# Editing a minibinder against a dinitrogenase iron-molybdenum cofactor biosynthesis protein

The target was a dinitrogenase iron-molybdenum cofactor biosynthesis protein, or one domain of it.

Target sequence: MKICVTATGPGLEAPADPRFGRCAYFVIVDVDTMVAESISNSSASAASGAGIQAAQTIANAGAAALITGNIGPNAAETLKAAGVKVYLASGGTVREAVERFKKGELTETSSASVQPHSGMGRGGGRGGGRGGGRGQGGQNR

Starting binder: SEEEKRELRKIKMEIIKILLRIENALRNEVDKTNLSEGTKERIKEEITKIISVFLQIVNDVFAVLLQ

In silico complex, binder last:
């Protein structure tokens, strides 16, 4: 099983990058072997569509899951259509993100991290009567 | 209506899935050729760029429809 972590540089020891479409690297890790392949993000400087192009890149690389800090709605939809599950996490290295994923410590998001009343942590102030941002079931924000 | 918007989101998702299947099929056809690996990768990159344009158009159209 291969998973992708957005990163600021190549390899397992690179810091995770919270940005999806504008990150410097996609680090593709086989979770069984811990072998990593690092892909420079050629769409990071795109005028538009960087998130969609990033989603196509990781789907074409065969990733079954993505770990990133933030993701836009169009990119999230594209990944969902490709069958790539999205997990939100922040901080640490690529290796640490993969280890948290393997331990089941990350929660799959069903939507973009930039929903109107969602954000990192609890989603800012309480919005109207919709879930997300805060995490259903105790998800970190 | 919210029910109509829900149906529009379903249609959008199906279109995106179709476009991604087309991309995959085209990239696979390139891999079957006798072209060099460098040439194959260049063609596959152009296929992905073309599909990216269609995905962006789909997003723009449905952004208007879902307002």
């Amino acid at each position: 099983m291969k998973i992708c972590v957005t990163a600021t540089g190549p390899g397992l020891e690179a810091p995770a990058d919270p940005r999806f479409g504008r990150c410097a690297y996609f680090v593709i890790v086989d979770v069984d072997t811990m072998v990593a392949e690092s892909i420079s993000n050629s769409s990071a400087s795109a005028a538009s569509g960087a998130g969609i192009q990033a989603a196509q890149t990781i789907a074409n690389a065969g990733a079954a899951a993505l770990i990133t800090g933030n993701i836009g709605p169009n990119a999230a939809e594209t990944l969902k259509a490709a069958g790539v599950k999205v997990y939100l996490a922040s901080g640490g290295t690529v290796r640490e993100a993969v280890e948290r994923f393997k331990k089941g410590e990350l929660t799959e998001t069903s939507s973009a991290s930039v929903q109107p009343h969602s954000g990192m942590g609890r989603g800012g102030g309480r919005g109207g009567g919709r879930g997300g941002g805060r995490g259903q079931g105790g998800q970190n924000r | 209506s919210e029910e109509e918007k829900r149906e529009l989101r379903k249609i959008k998702m199906e279109i995106i899935k179709i476009l991604l299947r087309i991309e995959n099929a085209l990239r696979n056809e390139v891999d079957k050729t006798n072209l060099s690996e460098g040439t194959k990768e260049r063609i596959k990159e152009e296929i992905t760029k073309i599909i990216s344009v269609f995905l962006q158009i789909v997003n723009d159209v449905f952004a208007v429809l879902l307002q």

Every structure and outcome here reflects a prediction model's view of the interface, not a laboratory measurement.

## 1. Arg27 to Phe

Arg27, in the binder's first helix, rested against the target's Asn60. In the prediction, changing it to Phe seemed to diminish affinity, so the starting design remained the parent, the best design so far. Phe27 still met Asn60, but the binder's Gln56 lost the target's Ser48 and Gly49. A nonpolar ring probably suited the asparagine's amide less well than arginine had.

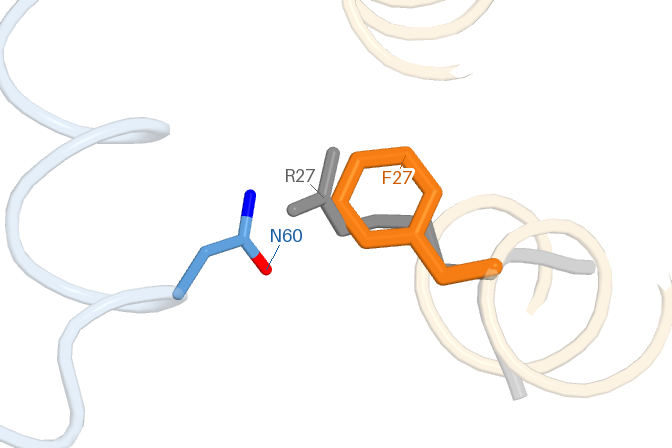
Arg27 to Phe beside the target's Asn60, with the old side chain gray, the new one orange and target residues blue. Dashes in these pictures mark polar contacts in a single prediction; some don't hold up in repeat predictions, and the text doesn't count them.

## 2. Lys17 to Ala

Lys17, also in the first helix, lay against the target's Ala81. The Ala variant was predicted to be a far worse binder than the parent and was dropped. It could not be placed reliably on the target. Lysine's long hydrocarbon stem may have helped cover Ala81, though that modest contact hardly explained so large a loss.

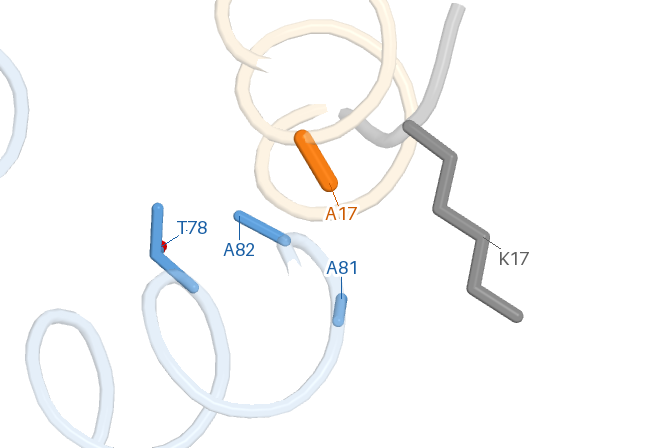
Lys17 to Ala, with the target's Thr78, Ala81 and Ala82.

## 3. Asn24 to Arg

Asn24, in the first helix, had no lasting contact with the target. With Arg there, predicted binding improved, and this variant became the parent. Arg24 formed a hydrogen bond to the backbone of the target's Ala59. Its greater reach may have helped in this design, though a new bond does not by itself establish the cause of a gain.

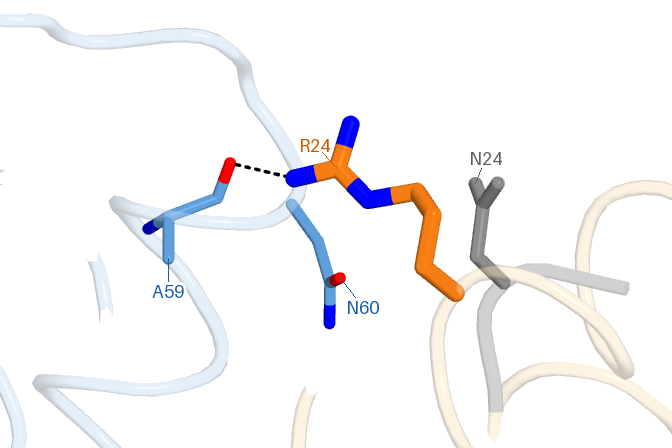
Asn24 to Arg, with the target's Ala59 and Asn60.

## 4. Leu55 to Lys

Leu55, in the binder's second helix, nestled against the target's Ile52 and Gln56. With Lys substituted, recognition of the target was expected to deteriorate sharply, so Leu stayed. No dependable bound arrangement emerged. Burying a charge against the nonpolar Ile52 was probably too costly.

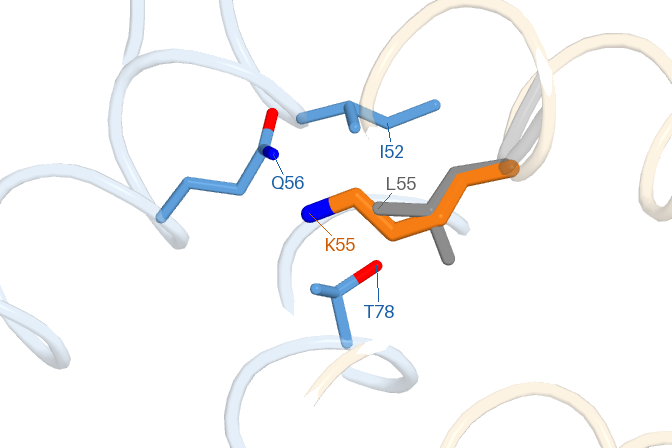
Leu55 to Lys, overlaid on the parent's pose, with the target's Ile52, Gln56 and Thr78.

## 5. Asn59 to Phe

Asn59, in the second helix, touched the target's Asn74. With Phe in its place, the binder was predicted to bind far more avidly, and the new parent carried both Arg24 and Phe59. The ring kept Asn74 and also reached the target's Ile52 and Glu77, while the binder's Gln56 settled against Ile52. A large hydrophobic side chain probably filled space that asparagine had left open.

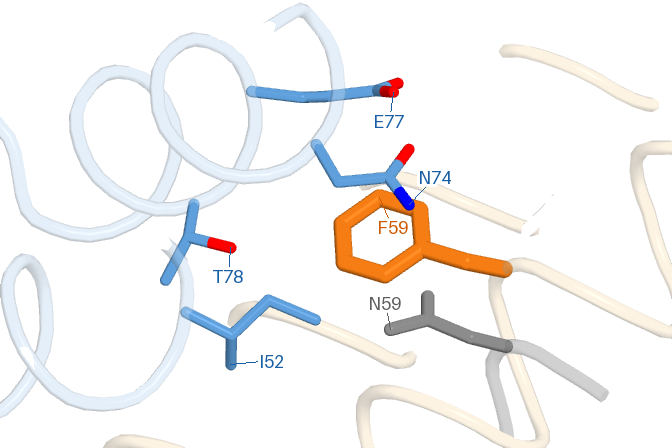
Asn59 to Phe among the target's Ile52, Asn74, Glu77 and Thr78.

## 6. Lys12 to Tyr

Lys12, in the first helix, lay along the target's Glu77 and formed a salt bridge with it. Tyr seemed to diminish modelled affinity greatly and was not kept. It only grazed Glu77, and the binder's Met13 and Ile16 lost touch with that residue. The likeliest cause was the loss of a positive partner for the glutamate.

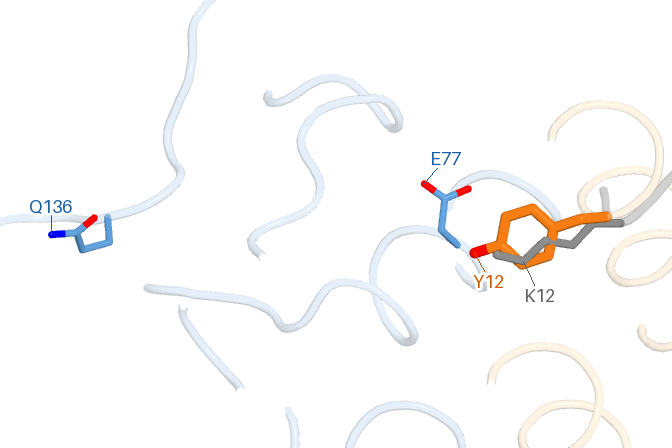
Lys12 to Tyr, with the target's Glu77 and Gln136.

## 7. Ser1 to Gly

Ser1, at the binder's amino terminus, made no persistent target contact. The Gly variant was predicted to be about as good a binder as the parent, which was retained. Gly1 also stayed clear of the target, presumably too distant to matter.

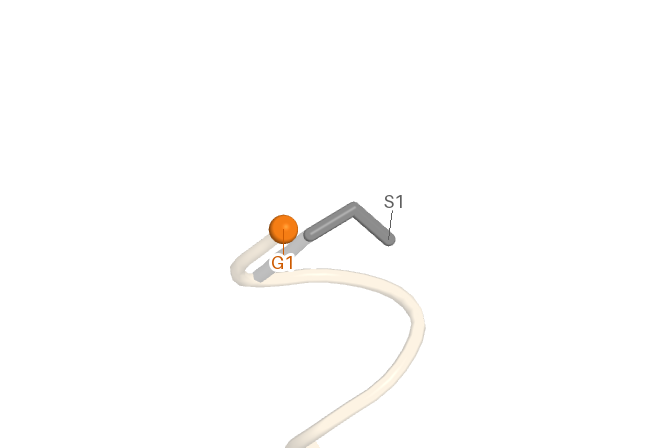
Ser1 to Gly, with the parent overlaid on the new pose and no target residue near enough to draw.

## 8. Leu55 to Ile

This step changed Leu55, which contacted the target's Ile52 and Gln56, to Ile. Predicted binding was essentially preserved, and the parent stood. Ile55 kept Ile52 but not Gln56, while the binder's Lys12 and Ile16 stopped packing against the target's Glu77. Taken with the lysine result, this suggested that hydrophobic character mattered more here than exact shape.

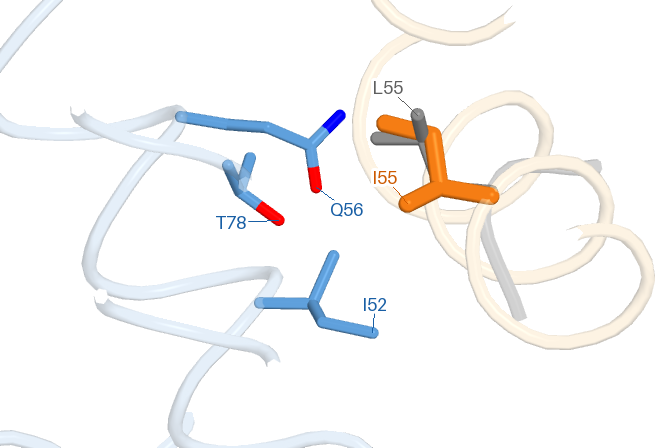
Leu55 to Ile, with the target's Ile52, Gln56 and Thr78.

## 9. Asp60 to Glu

Asp60, in the second helix, did not steadily engage the target. With Glu there, recognition was expected to continue largely unaltered, and Asp stayed. Glu60 found no partner either. The binder's Gln56 regained its hydrogen bond to the target's Ser48 and its contact with Gly49, which apparently added little.

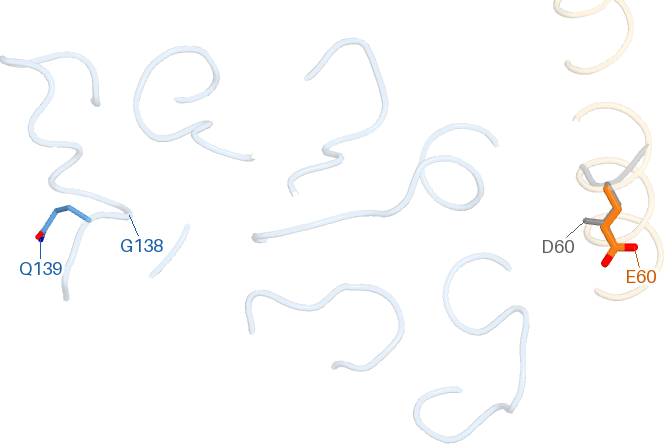
Asp60 to Glu, with the target's Gly138 and Gln139.

## 10. Glu46 to Thr

Glu46, in the second helix, lay away from the target. With Thr, the binder was predicted to bind much as before, and the edit was not adopted. Thr46 likewise touched nothing on the target, probably explaining the tolerance. The binder's Gln56 slipped off the target's Ile52 at no evident cost.

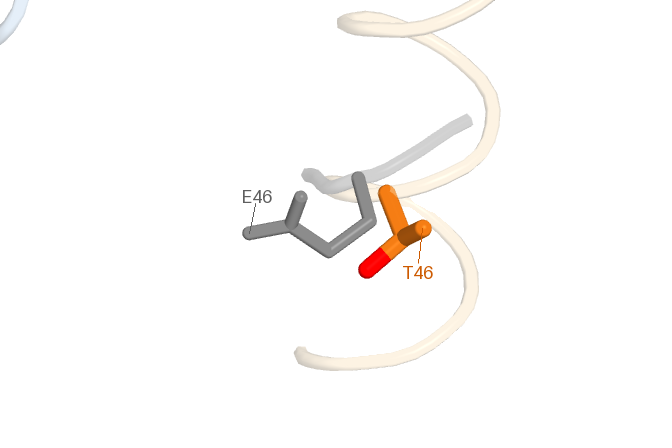
Glu46 to Thr, with no target residue close enough to show.

## 11. Gln56 to Glu

The binder's Gln56, in the second helix, leaned on the target's Ile52. Changing it to Glu seemed to leave computed affinity intact, and the parent was kept. Glu56 formed a hydrogen bond with the target's Ser48 instead. This position apparently could switch partners and accept a negative charge with little consequence.

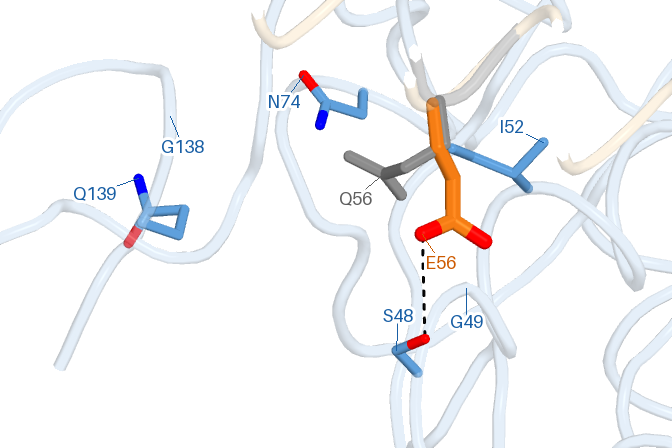
The binder's Gln56 to Glu, with target residues including Ser48, Gly49, Ile52 and Asn74.

## 12. Ile16 to Ala

Ile16, in the first helix, sat against the target's Glu77 and Ala81. The Ala variant was a comparable binder in the prediction and did not replace the parent. Ala16 only brushed Ala81, and the binder's Lys12 and Met13 no longer packed against Glu77. Isoleucine's bulk therefore looked dispensable despite its place in the interface.

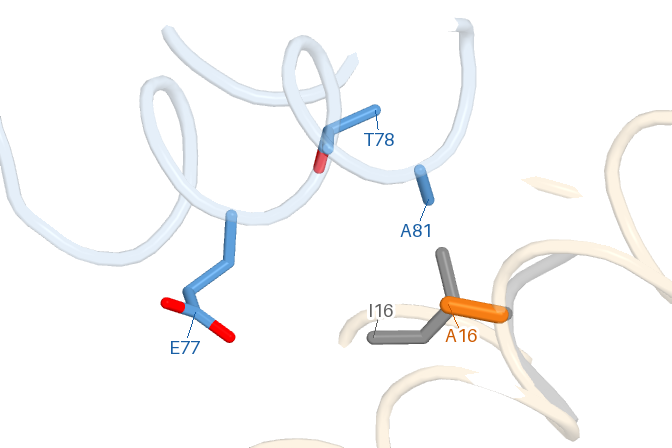
Ile16 to Ala, with the target's Glu77, Thr78 and Ala81.

## 13. Arg24 to Ser

In this parent, the binder's Arg24 only skimmed the target's Ala59. Predicted binding was roughly preserved with Ser, and Arg stayed. Ser24 made no regular target contact. Arginine's earlier advantage may have faded once Phe59 was present, since its hydrogen bond had not persisted.

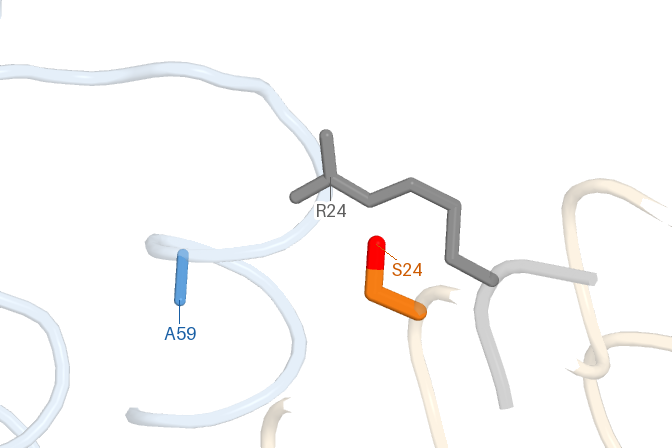
Arg24 to Ser beside the target's Ala59.

## 14. Ile51 to Arg

Ile51, in the second helix, made only glancing contact with the target's Gln56. With Arg there, recognition was expected to deteriorate severely, and the edit was discarded. The variant had no convincing placement on the target. The faint original contact could not explain this; a long, charged side chain may have crowded the interface or disturbed packing between the binder's helices.

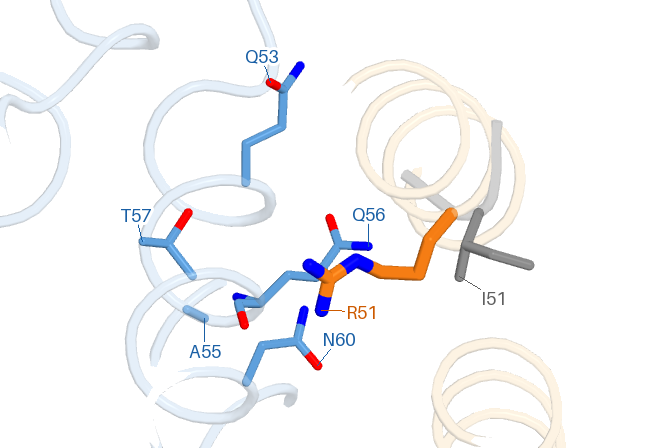
Ile51 to Arg, overlaid on the parent's pose, with target residues including Gln53, Gln56 and Asn60.

## 15. Lys12 to Arg

This step replaced Lys12, the salt-bridge partner of the target's Glu77, with Arg. The binder was predicted to bind about as avidly as before, so Lys stayed. Arg12 kept the salt bridge. The binder's Thr48 gained a hydrogen bond to the target's Asn60, while Ile16 lost Glu77. The contrast with tyrosine pointed to positive charge as the important feature.

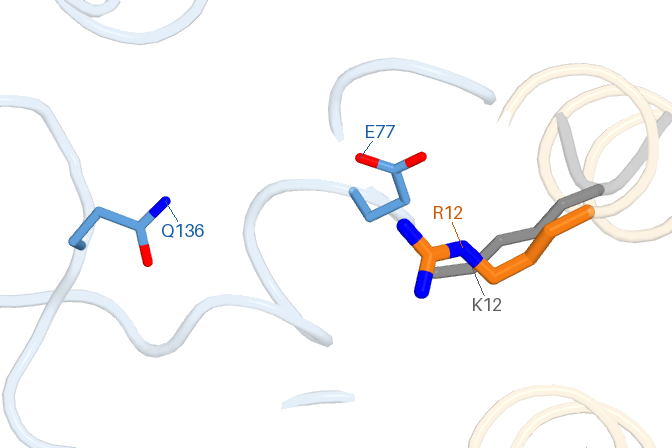
Lys12 to Arg, with the target's Glu77 and Gln136.

## 16. Ile16 to Val

Here Ile16, which touched the target's Glu77 and Ala81, was shortened to Val. The edit seemed to leave predicted affinity intact and was not carried forward. Val16 retained Ala81, though neither it nor the binder's Lys12 packed against Glu77. As with alanine, a smaller nonpolar residue apparently sufficed.

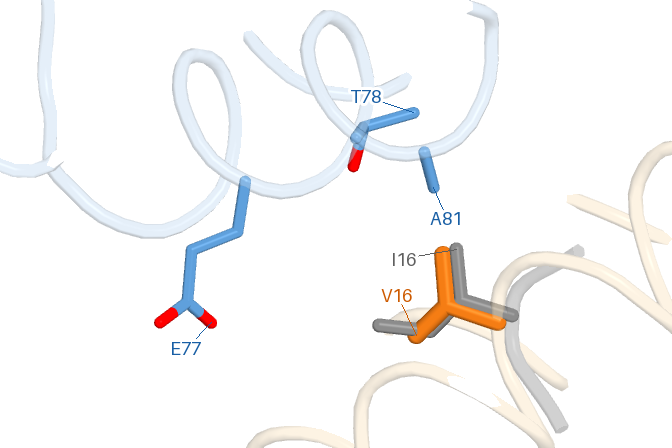
Ile16 to Val, with the target's Glu77, Thr78 and Ala81.

## 17. Ser52 to Ala

Ser52, in the second helix, rested against the target's Gln53. The Ala variant was predicted to be as good a binder as the parent, which remained in place. Ala52 kept the same contact, suggesting that serine's hydroxyl contributed little.

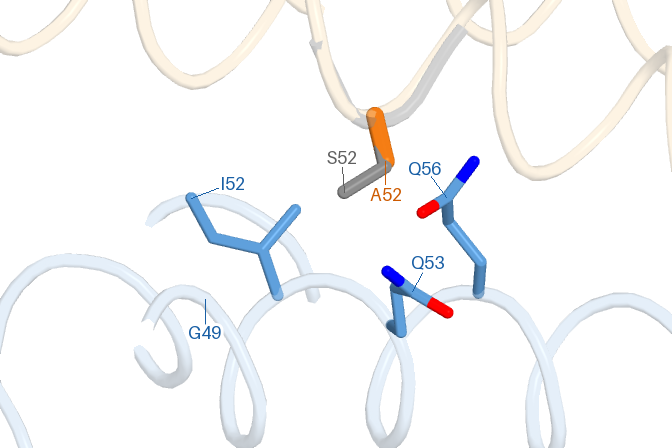
Ser52 to Ala, with the target's Gly49, Ile52, Gln53 and Gln56.

## What the predictions favored

The best design came from step 5 and carried Asn24 to Arg and Asn59 to Phe. It was predicted to bind far better than the start, with a confidently modelled interface.

Best design: SEEEKRELRKIKMEIIKILLRIERALRNEVDKTNLSEGTKERIKEEITKIISVFLQIVFDVFAVLLQ

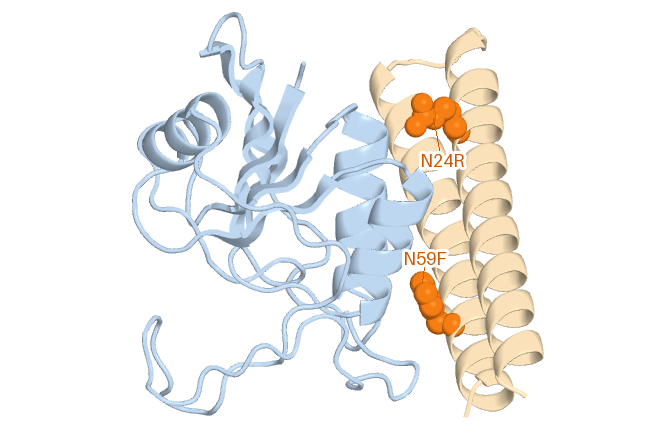
The whole final complex, with the target pale blue, the binder pale orange and the side chains changed from the start as orange spheres.

The predictions favored hydrophobic cover for the target's Ile52, supplied by Phe at binder position 59 and Leu or Ile at 55. They also favored Lys or Arg at binder position 12, opposite the target's Glu77, and retaining the binder's Lys17, Arg27 and Ile51. Arg24 helped initially but later proved replaceable, and binder positions 1, 16, 46, 52, 56 and 60 tolerated the edits tried.

The binder's Met13 and Leu20 covered the target helix around Ala81, while Glu23 and Thr48 formed hydrogen bonds with the target's Gln56, though none of these was edited. In the binder, the predictions argued against positive charge at 51 or 55, trimming 17 to alanine, and aromatic replacements for the basic residues at 12 and 27.